# Side-chain replacements in an antibody Fv against bacterial FeoA

This site on FeoA, a small subunit of a bacterial ferrous iron transport system, posed a problem of mixed chemistry. Its strands and loops placed hydrophobic side chains and exposed backbone next to both basic and acidic groups. An antibody had to cover the nonpolar parts without leaving the polar ones buried and unpaired.

Target sequence: MSISLDRIPAGKIVRILRIEGGLRCRQCLADLGVLPGETIKIIRSAPFAGPILAEVNGTKFMLGRGMATKVIVEDID

Starting Fv: VH: QVQLQESGPGLVKPSETLSLTCTVSGFSVSDYSLHWVRQAPGKGLEWLGVIYSGGSTSYNTPFTSRLTISVDTSKNQFSLKLSSVTAADTAVYYCARSSKRPLDHWGQGTLVTVSS VL: EIVLTQSPDFQSVTPKEKVTITCRASQSVERFLHWYQQKPDQSPKLLIKHISQSVSGIPSRFSGSGSGTDFTLTINSLEAEDAATYYCQQRLSLPETFGQGTKLEIK

The predicted pose of the binder on its target:
Amino acid sequence: MSISLDRIPAGKIVRILRIEGGLRCRQCLADLGVLPGETIKIIRSAPFAGPILAEVNGTKFMLGRGMATKVIVEDID
Amino acid sequence: QVQLQESGPGLVKPSETLSLTCTVSGFSVSDYSLHWVRQAPGKGLEWLGVIYSGGSTSYNTPFTSRLTISVDTSKNQFSLKLSSVTAADTAVYYCARSSKRPLDHWGQGTLVTVSS
Amino acid sequence: EIVLTQSPDFQSVTPKEKVTITCRASQSVERFLHWYQQKPDQSPKLLIKHISQSVSGIPSRFSGSGSGTDFTLTINSLEAEDAATYYCQQRLSLPETFGQGTKLEIK
Repeated sequence: MSISLDRIPAGKIVRILRIEGGLRCRQCLADLGVLPGETIKIIRSAPFAGPILAEVNGTKFMLGRGMATKVIVEDID
Repeated sequence: QVQLQESGPGLVKPSETLSLTCTVSGFSVSDYSLHWVRQAPGKGLEWLGVIYSGGSTSYNTPFTSRLTISVDTSKNQFSLKLSSVTAADTAVYYCARSSKRPLDHWGQGTLVTVSS
Repeated sequence: EIVLTQSPDFQSVTPKEKVTITCRASQSVERFLHWYQQKPDQSPKLLIKHISQSVSGIPSRFSGSGSGTDFTLTINSLEAEDAATYYCQQRLSLPETFGQGTKLEIK
């Protein structure tokens, strides 16, 4: 079952299935380690559609909700 | 009933391509992550790779240049092709599915022997 | 890649005894550690998921524990049918990896 990353609650770890965006979107996310098959942890979600603090392979970063909607994930928990 | 069944030639010559198909029933190949795992005679399990729902793949490092996993949704099947095989590729090959439950259903396995 | 090291490689056991098998990860796998049972000439079967969560159809004598890097599978009161090879698996980090296996035989 797949959903977009912006819907994943804080504290969950999920697996990235695909990026639904153009080449620039995919390249930006790839530079952060957001790639199909990798796991991503949601550390914090700012309220009111604010940015998401996430972690991939030990590296933490902020991700805007718009970008997060393009990251399709599956629950592995 | 969830079932997975491997099929393909049991004997493959060195340097040729090993080709296997997993036919599934009780679920759609498009709804799960689909894995290939192998086991050399007398040895442990070796994860080969996965095709995720949505079509992306991930392969174990030694196989990135030789392995292709693909899906055929119209036949409810997924497949493995492993090129340039050697005797080291002799193994029982299993297909399996995963979701929230890790590899929760496995095929019976099929032995592939690589020999001249 | 995350290496899973099981201990022991082999154990000869008596029915009704308690058996423990360990799995140690080279780095944290969080909760994404799973156990499989493979009986002779059969495919593997999922036994325990996410360290300690039960799987439908698996006898209650099987339990798992541990955290992070150190994990244990316990068989409480071994049955003859439990003669098999047991594998741990991590699915947190690519490539997904299995332990080398622990073979249990009945005395």

All structures and binding outcomes here came from computational prediction, and none was measured experimentally. Antibody residues carry H: or L: for the heavy or light chain, while target residues have no prefix. Numbering is sequential along each chain rather than following an antibody scheme. Each trial made one replacement in the incumbent, meaning the best design up to that point.

## Trial 1: L:His50Phe

L:His50, in CDR-L2, hydrogen-bonded to the backbone of Ile76 and rested against Asp77 at the target's C-terminus. With phenylalanine there, the modelled interaction got weaker, and the starting design remained the incumbent.

The variant could not be placed reliably, so its contacts were unknown. Phenylalanine lacks histidine's ring nitrogens, and their hydrogen bonding may have mattered beside this polar tail.

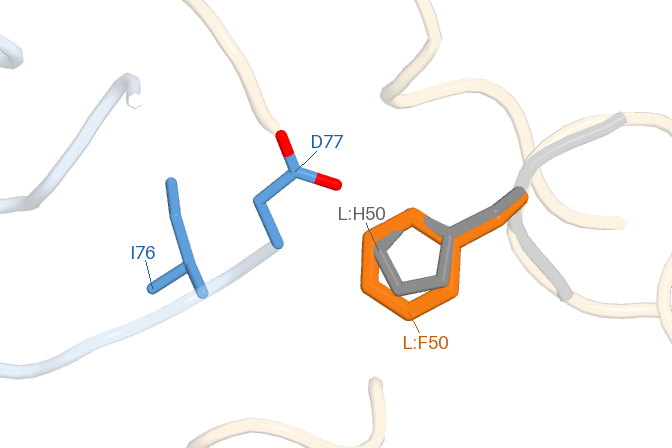
L:His50Phe is shown with the old side chain in gray, the new one in orange, and target residues Ile76 and Asp77 in blue. The close-ups each come from a single predicted structure, whose polar contacts are dashed; only those that persist from model to model count as bonds in the text.

## Trial 2: L:Arg31His

Histidine replaced L:Arg31 of CDR-L1, which lay against Asp77 and formed a salt bridge with it. The variant was inferior by the score, so arginine stayed.

No dependable binding geometry emerged. Being shorter and mostly neutral, histidine was probably a poor partner for the carboxylate.

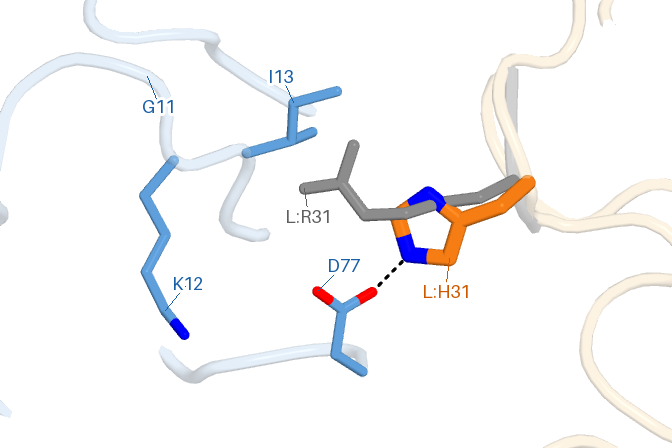
L:Arg31His is shown with target residues Gly11, Lys12, Ile13 and Asp77.

## Trial 3: L:Ser93Lys

L:Ser93, in CDR-L3, had no consistent contact with the target and was changed to lysine. The modelled interaction got stronger, and this variant became the incumbent.

The lysine hydrogen-bonded to Asn57, suggesting that its length reached a partner unavailable to serine. Nearby, L:Leu94 gained packing against Arg15, while H:Tyr52 lost its packing with Gly37 and L:Arg31 its packing with Asp77.

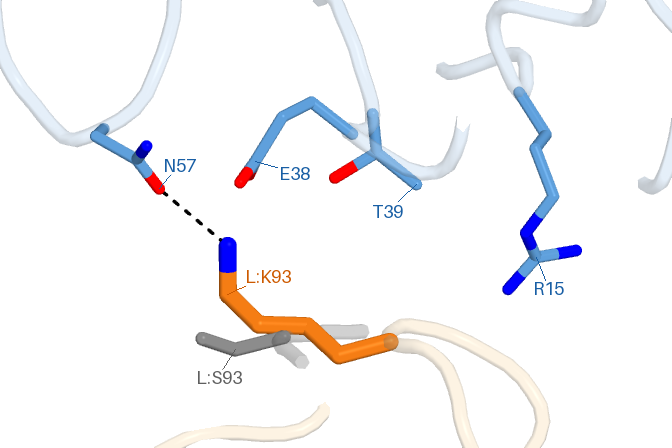
L:Ser93Lys is shown with target residues Arg15, Glu38, Thr39 and Asn57.

## Trial 4: L:Arg31Phe

In the new incumbent, L:Arg31 combined its Asp77 salt bridge with a hydrogen bond to the Gly11 backbone. Phenylalanine in its place was far inferior by the score and was dropped.

The predicted arrangement was too uncertain to read contacts from. A likely cause was that a phenyl ring supplies neither the positive charge nor the hydrogen-bond donors of arginine.

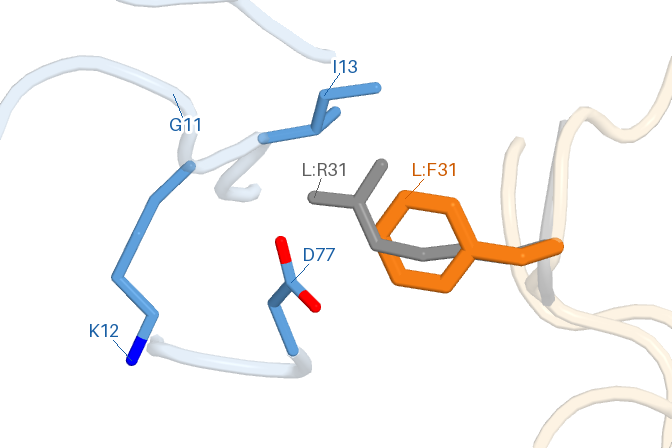
The L:Arg31Phe variant is overlaid on the earlier design's pose, with target residues Gly11, Lys12, Ile13 and Asp77.

## Trial 5: H:Ser58Phe

Phenylalanine replaced H:Ser58, a CDR-H2 residue without a lasting target contact. The result was superior by the score and was carried forward.

The ring lay against Leu17, Pro36 and Gly37. Proline and glycine offer a surface that a flat aromatic group can approach closely, and covering it probably drove the gain. H:Tyr52 also acquired a hydrogen bond to Arg15. Against that, hydrogen bonds from H:Ser33 to Glu74 and from L:His50 to Ile76 disappeared, as did packing between H:Lys100 and Asp75.

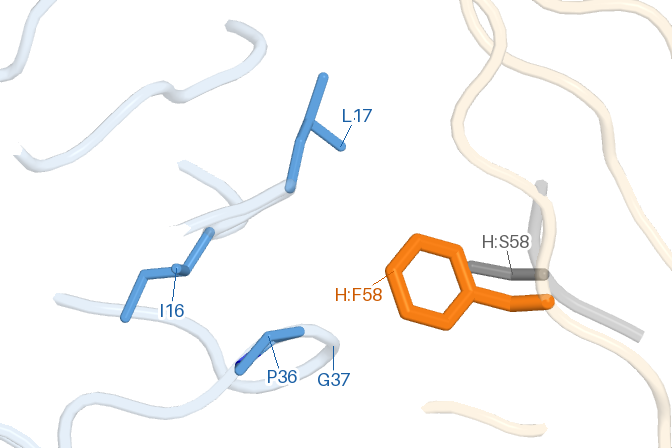
H:Ser58Phe is shown with target residues Ile16, Leu17, Pro36 and Gly37.

## Trial 6: L:Lys93Gln

L:Lys93, the hydrogen-bond partner of Asn57, was exchanged for glutamine. This weakened the modelled interaction, and lysine was retained.

Glutamine only grazed Arg15 and made no bond to Asn57, so polarity alone seemed insufficient without lysine's reach or charge. H:Phe58 also lost contact with Leu17, although H:Ser33 and H:Lys100 regained their partners.

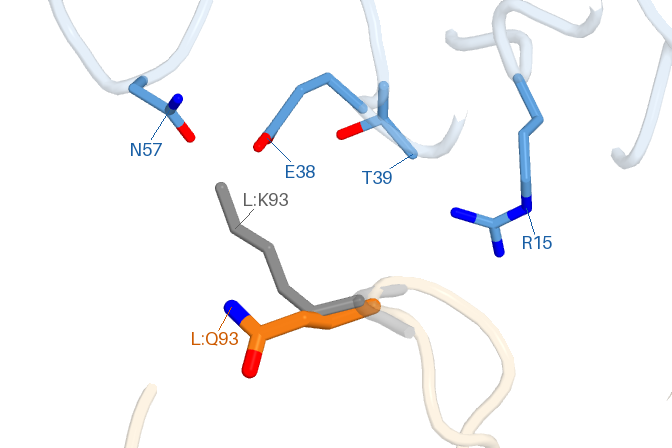
L:Lys93Gln is shown with target residues Arg15, Glu38, Thr39 and Asn57.

## Trial 7: H:Phe58Leu

Leucine took the place of H:Phe58, which covered Leu17, Pro36 and Gly37. The modelled interaction got much weaker, leaving the incumbent in place.

Leucine merely brushed Pro36 and Gly37, and the bond from H:Tyr52 to Arg15 was lost. The contacts given up in trial 5 returned but did not compensate. The patch apparently called for the size and flat face of a ring as well as hydrophobicity.

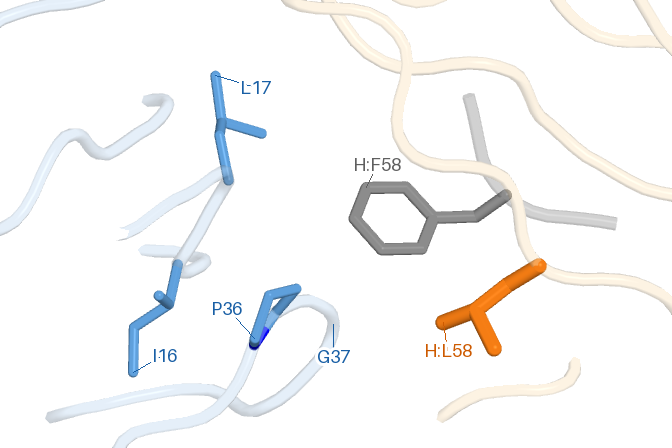
H:Phe58Leu is shown with target residues Ile16, Leu17, Pro36 and Gly37.

## Trial 8: L:Leu94Asn

L:Leu94 of CDR-L3 sat against Arg15 and Gly37. Replacing it with asparagine left the score about level, and the incumbent kept leucine.

Asparagine hydrogen-bonded to the Gly37 backbone, plausibly offsetting the lost packing. Heavy-chain contacts shifted in both directions too: H:Tyr52, for example, gained Gly37 but lost Glu74 and its bond to Arg15.

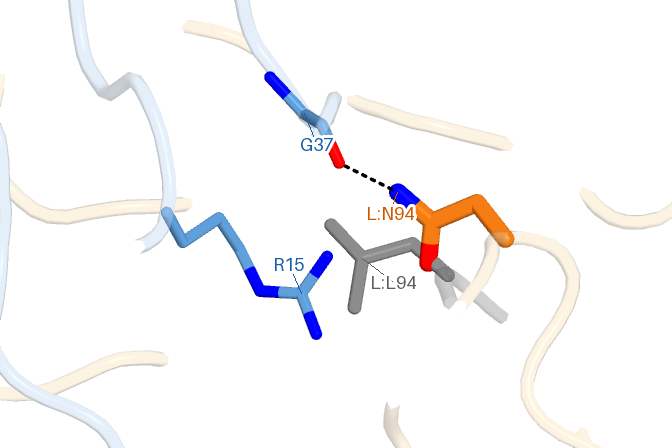
L:Leu94Asn is shown with target residues Arg15 and Gly37.

## Trial 9: L:Leu94Tyr

The same leucine, in contact with Arg15 and Gly37, was next changed to tyrosine. The modelled interaction was essentially unchanged, and the replacement was not adopted.

Tyrosine preserved the packing and added a hydrogen bond to Arg15, but H:Tyr52 lost both its bond and its packing with that arginine. The tyrosines may have competed for one partner, yielding no net benefit.

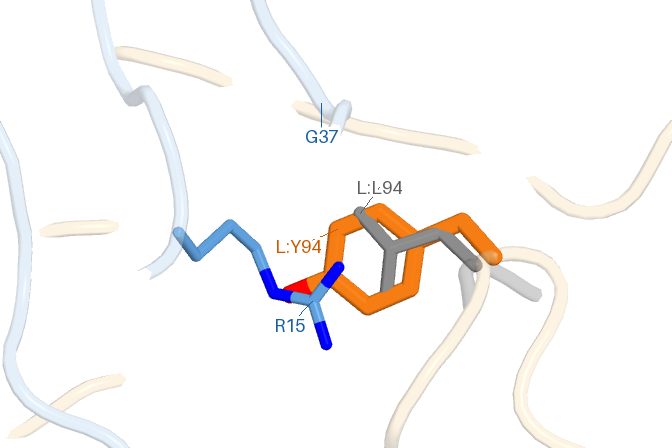
L:Leu94Tyr is shown with target residues Arg15 and Gly37.

## Trial 10: L:Leu94Arg

Arginine was then put in place of L:Leu94, which bordered Arg15 and Gly37. By the score this variant was far inferior, and it was discarded.

The prediction did not settle on a trustworthy complex. Repulsion between the new positive charge and Arg15 was a reasonable explanation, especially as the bulky but neutral tyrosine had been tolerated.

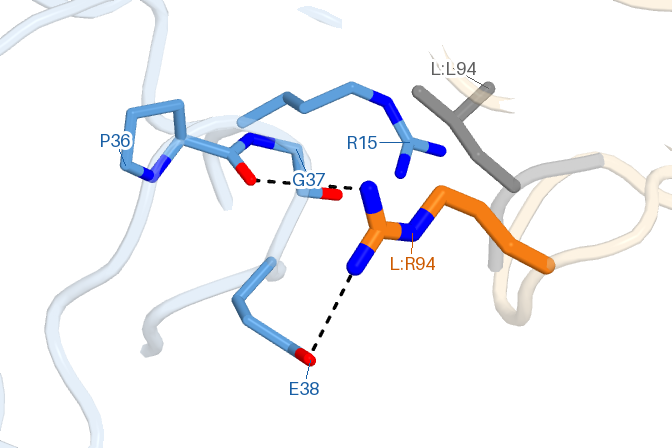
L:Leu94Arg is shown with target residues Arg15, Pro36, Gly37 and Glu38.

## Trial 11: H:Asp31Glu

H:Asp31, in CDR-H1, made only glancing contact with Met1. Lengthening it to glutamate made no appreciable difference to the score, so aspartate stayed.

Glutamate touched Met1 just as lightly. Keeping the same charge at a peripheral position presumably changed little that the target could sense.

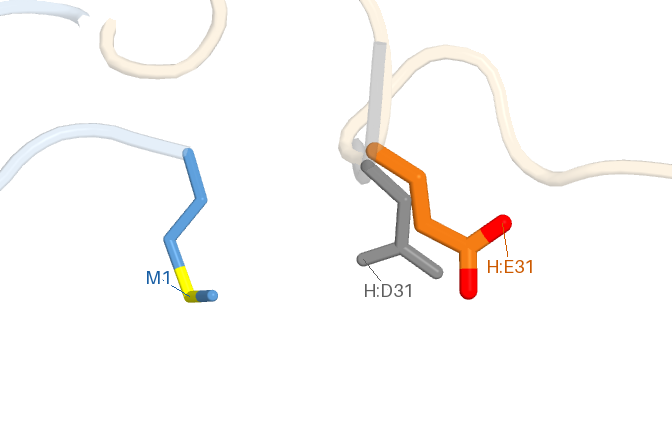
H:Asp31Glu is shown with target residue Met1.

## Trial 12: L:Phe32Trp

Tryptophan replaced L:Phe32 of CDR-L1, which nestled against Ile13, Ile76 and Asp77. The modelled interaction got weaker, and the incumbent stood.

Tryptophan kept those contacts and even hydrogen-bonded to Asp77. However, L:Arg31 lost its salt bridge and its bond to Gly11, and L:Glu30 came away from Ile13. The larger ring seemed to cost its neighbours more than it contributed.

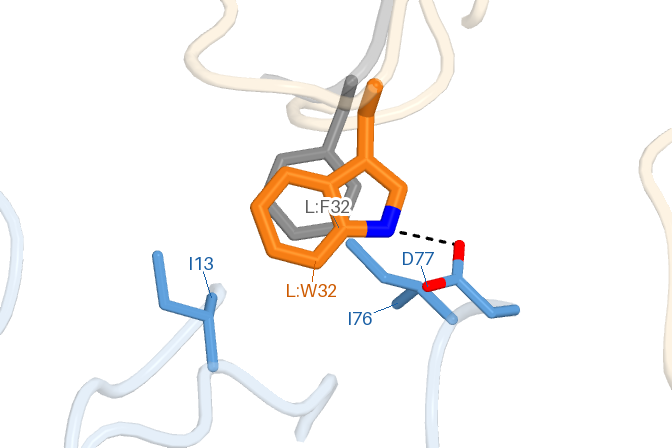
L:Phe32Trp is shown with target residues Ile13, Ile76 and Asp77.

## Trial 13: L:Arg31Ile

L:Arg31, bonded to the Gly11 backbone and both packed and ion-paired with Asp77, was changed to isoleucine. A much weaker modelled interaction followed, and arginine was kept.

Again the complex was too uncertain to interpret. Together with histidine and phenylalanine, this result suggested a need for a long, positively charged hydrogen-bond donor.

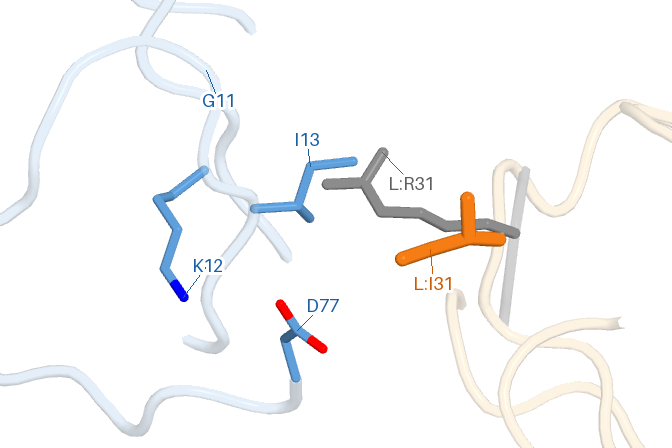
L:Arg31Ile is shown with target residues Gly11, Lys12, Ile13 and Asp77.

## Trial 14: H:Ser56Val

H:Ser56 of CDR-H2 had bonded to the Leu17 backbone in the starting design, but in the incumbent it only skimmed Leu17 and Arg18. Valine there proved superior by the score, giving a new incumbent.

Valine itself made only faint contact with Leu17, so its own contacts did not explain the gain. Elsewhere, H:Ser33 regained its bond to Glu74, L:His50 its bond to Ile76, and H:Lys100 its packing with Asp75, while H:Phe58 left Leu17. A small change in how the Fv sat may have been responsible.

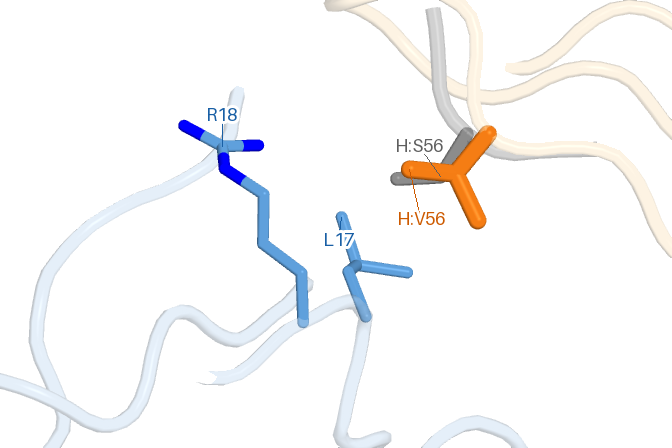
H:Ser56Val is shown with target residues Leu17 and Arg18.

## Trial 15: H:Tyr52Phe

H:Tyr52, in CDR-H2, hydrogen-bonded to Arg15 and pressed against Arg15, Leu17 and Glu74. Removing its hydroxyl to give phenylalanine made the modelled interaction weaker, so tyrosine remained.

The ring still met Arg15 and Leu17, but the hydrogen bond and the Glu74 contact were gone. The hydroxyl probably adapted this ring to its partly charged surroundings.

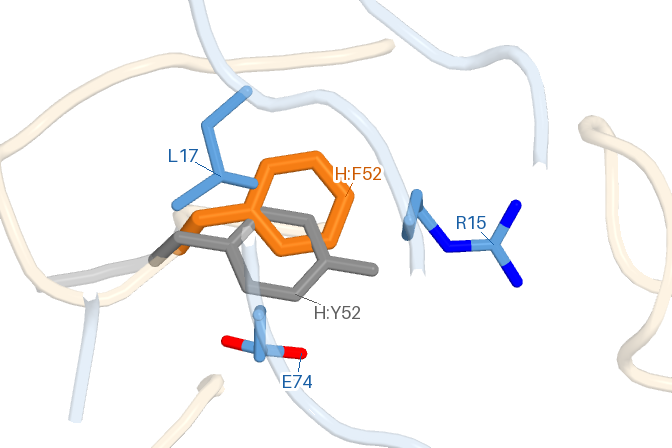
H:Tyr52Phe is shown with target residues Arg15, Leu17 and Glu74.

## Trial 16: H:Phe58Thr

Threonine replaced H:Phe58, which now lay over Pro36 and Gly37. The variant was far inferior by the score and was set aside.

Threonine made no sustained target contact, and new packing between L:His50 and Asp77 did not make up the loss. As with serine and leucine, the side chain was likely too small to cover the patch.

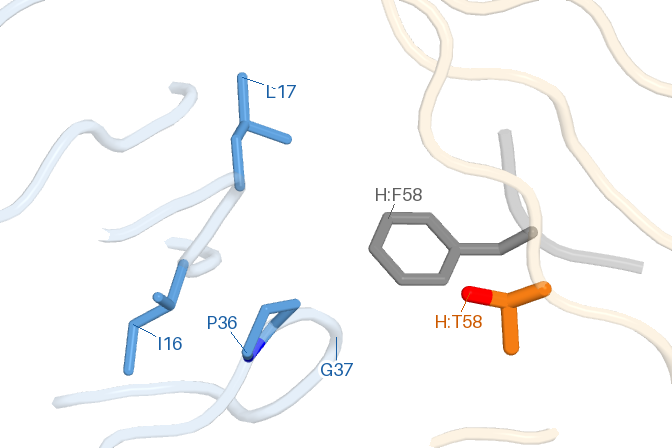
H:Phe58Thr is shown with target residues Ile16, Leu17, Pro36 and Gly37.

## Trial 17: L:Leu94Ser

L:Leu94, still against Arg15 and Gly37, was shortened to serine. The modelled interaction got weaker, and leucine stayed.

Serine scarcely reached either residue. It apparently gave up the packing that leucine and tyrosine provided without gaining asparagine's backbone hydrogen bond.

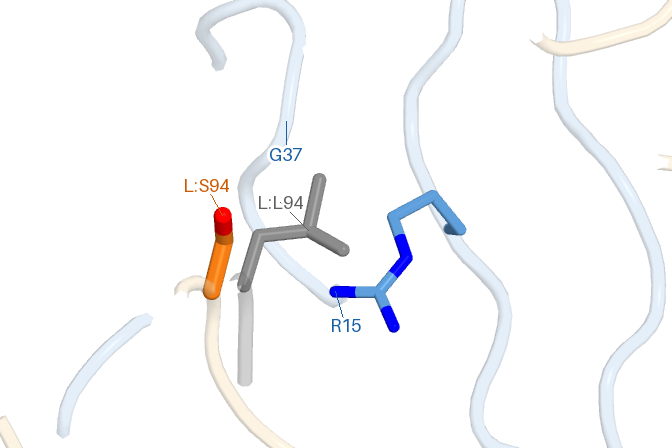
L:Leu94Ser is shown with target residues Arg15 and Gly37.

## The resulting design

The best design overall was H:Ser56Val/H:Ser58Phe/L:Ser93Lys. It was far superior to the start by the score, although confidence in its predicted interface was only moderate.

Final Fv: VH: QVQLQESGPGLVKPSETLSLTCTVSGFSVSDYSLHWVRQAPGKGLEWLGVIYSGGVTFYNTPFTSRLTISVDTSKNQFSLKLSSVTAADTAVYYCARSSKRPLDHWGQGTLVTVSS VL: EIVLTQSPDFQSVTPKEKVTITCRASQSVERFLHWYQQKPDQSPKLLIKHISQSVSGIPSRFSGSGSGTDFTLTINSLEAEDAATYYCQQRLKLPETFGQGTKLEIK

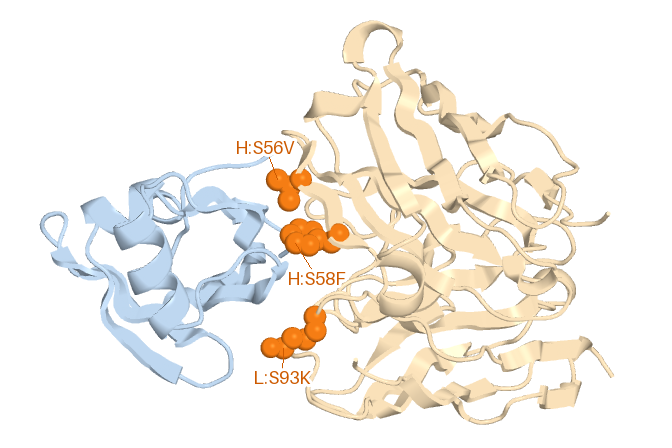
The whole final complex is shown with the target in pale blue, the Fv in pale orange, and the side chains that differ from the start as orange spheres.

## What this target wants from a binder

Around Ile13 and the target's acidic C-terminus, the predictions favored L:Arg31 for pairing with Asp77 and the Gly11 backbone, L:Phe32 for packing, and L:His50 for bonding to the Ile76 backbone. Around Arg15, Pro36 and Gly37, they favored aromatic side chains: H:Tyr52 with its hydroxyl, and H:Phe58 with its broad nonpolar face. They also preferred the long L:Lys93 for reaching Asn57 and, for less clear reasons, valine over serine at H:56.

L:94 accepted neutral residues able to pack or hydrogen-bond, and H:31 accepted either acid. The final model also included backbone hydrogen bonds from L:Arg91 and L:Leu92 to Arg15, a bond from H:Ser33 to Glu74, and a salt bridge from H:Lys100 to Asp75, though no trial tested those positions.

The predictions argued against removing the charge at L:31, stripping the polar groups from the rings at L:50 or H:52, shrinking H:58, enlarging L:32 to tryptophan, or making L:94 very small or positively charged. On the whole, they favored added contacts that left the existing interactions with Arg15 and the Asp77 salt bridge intact.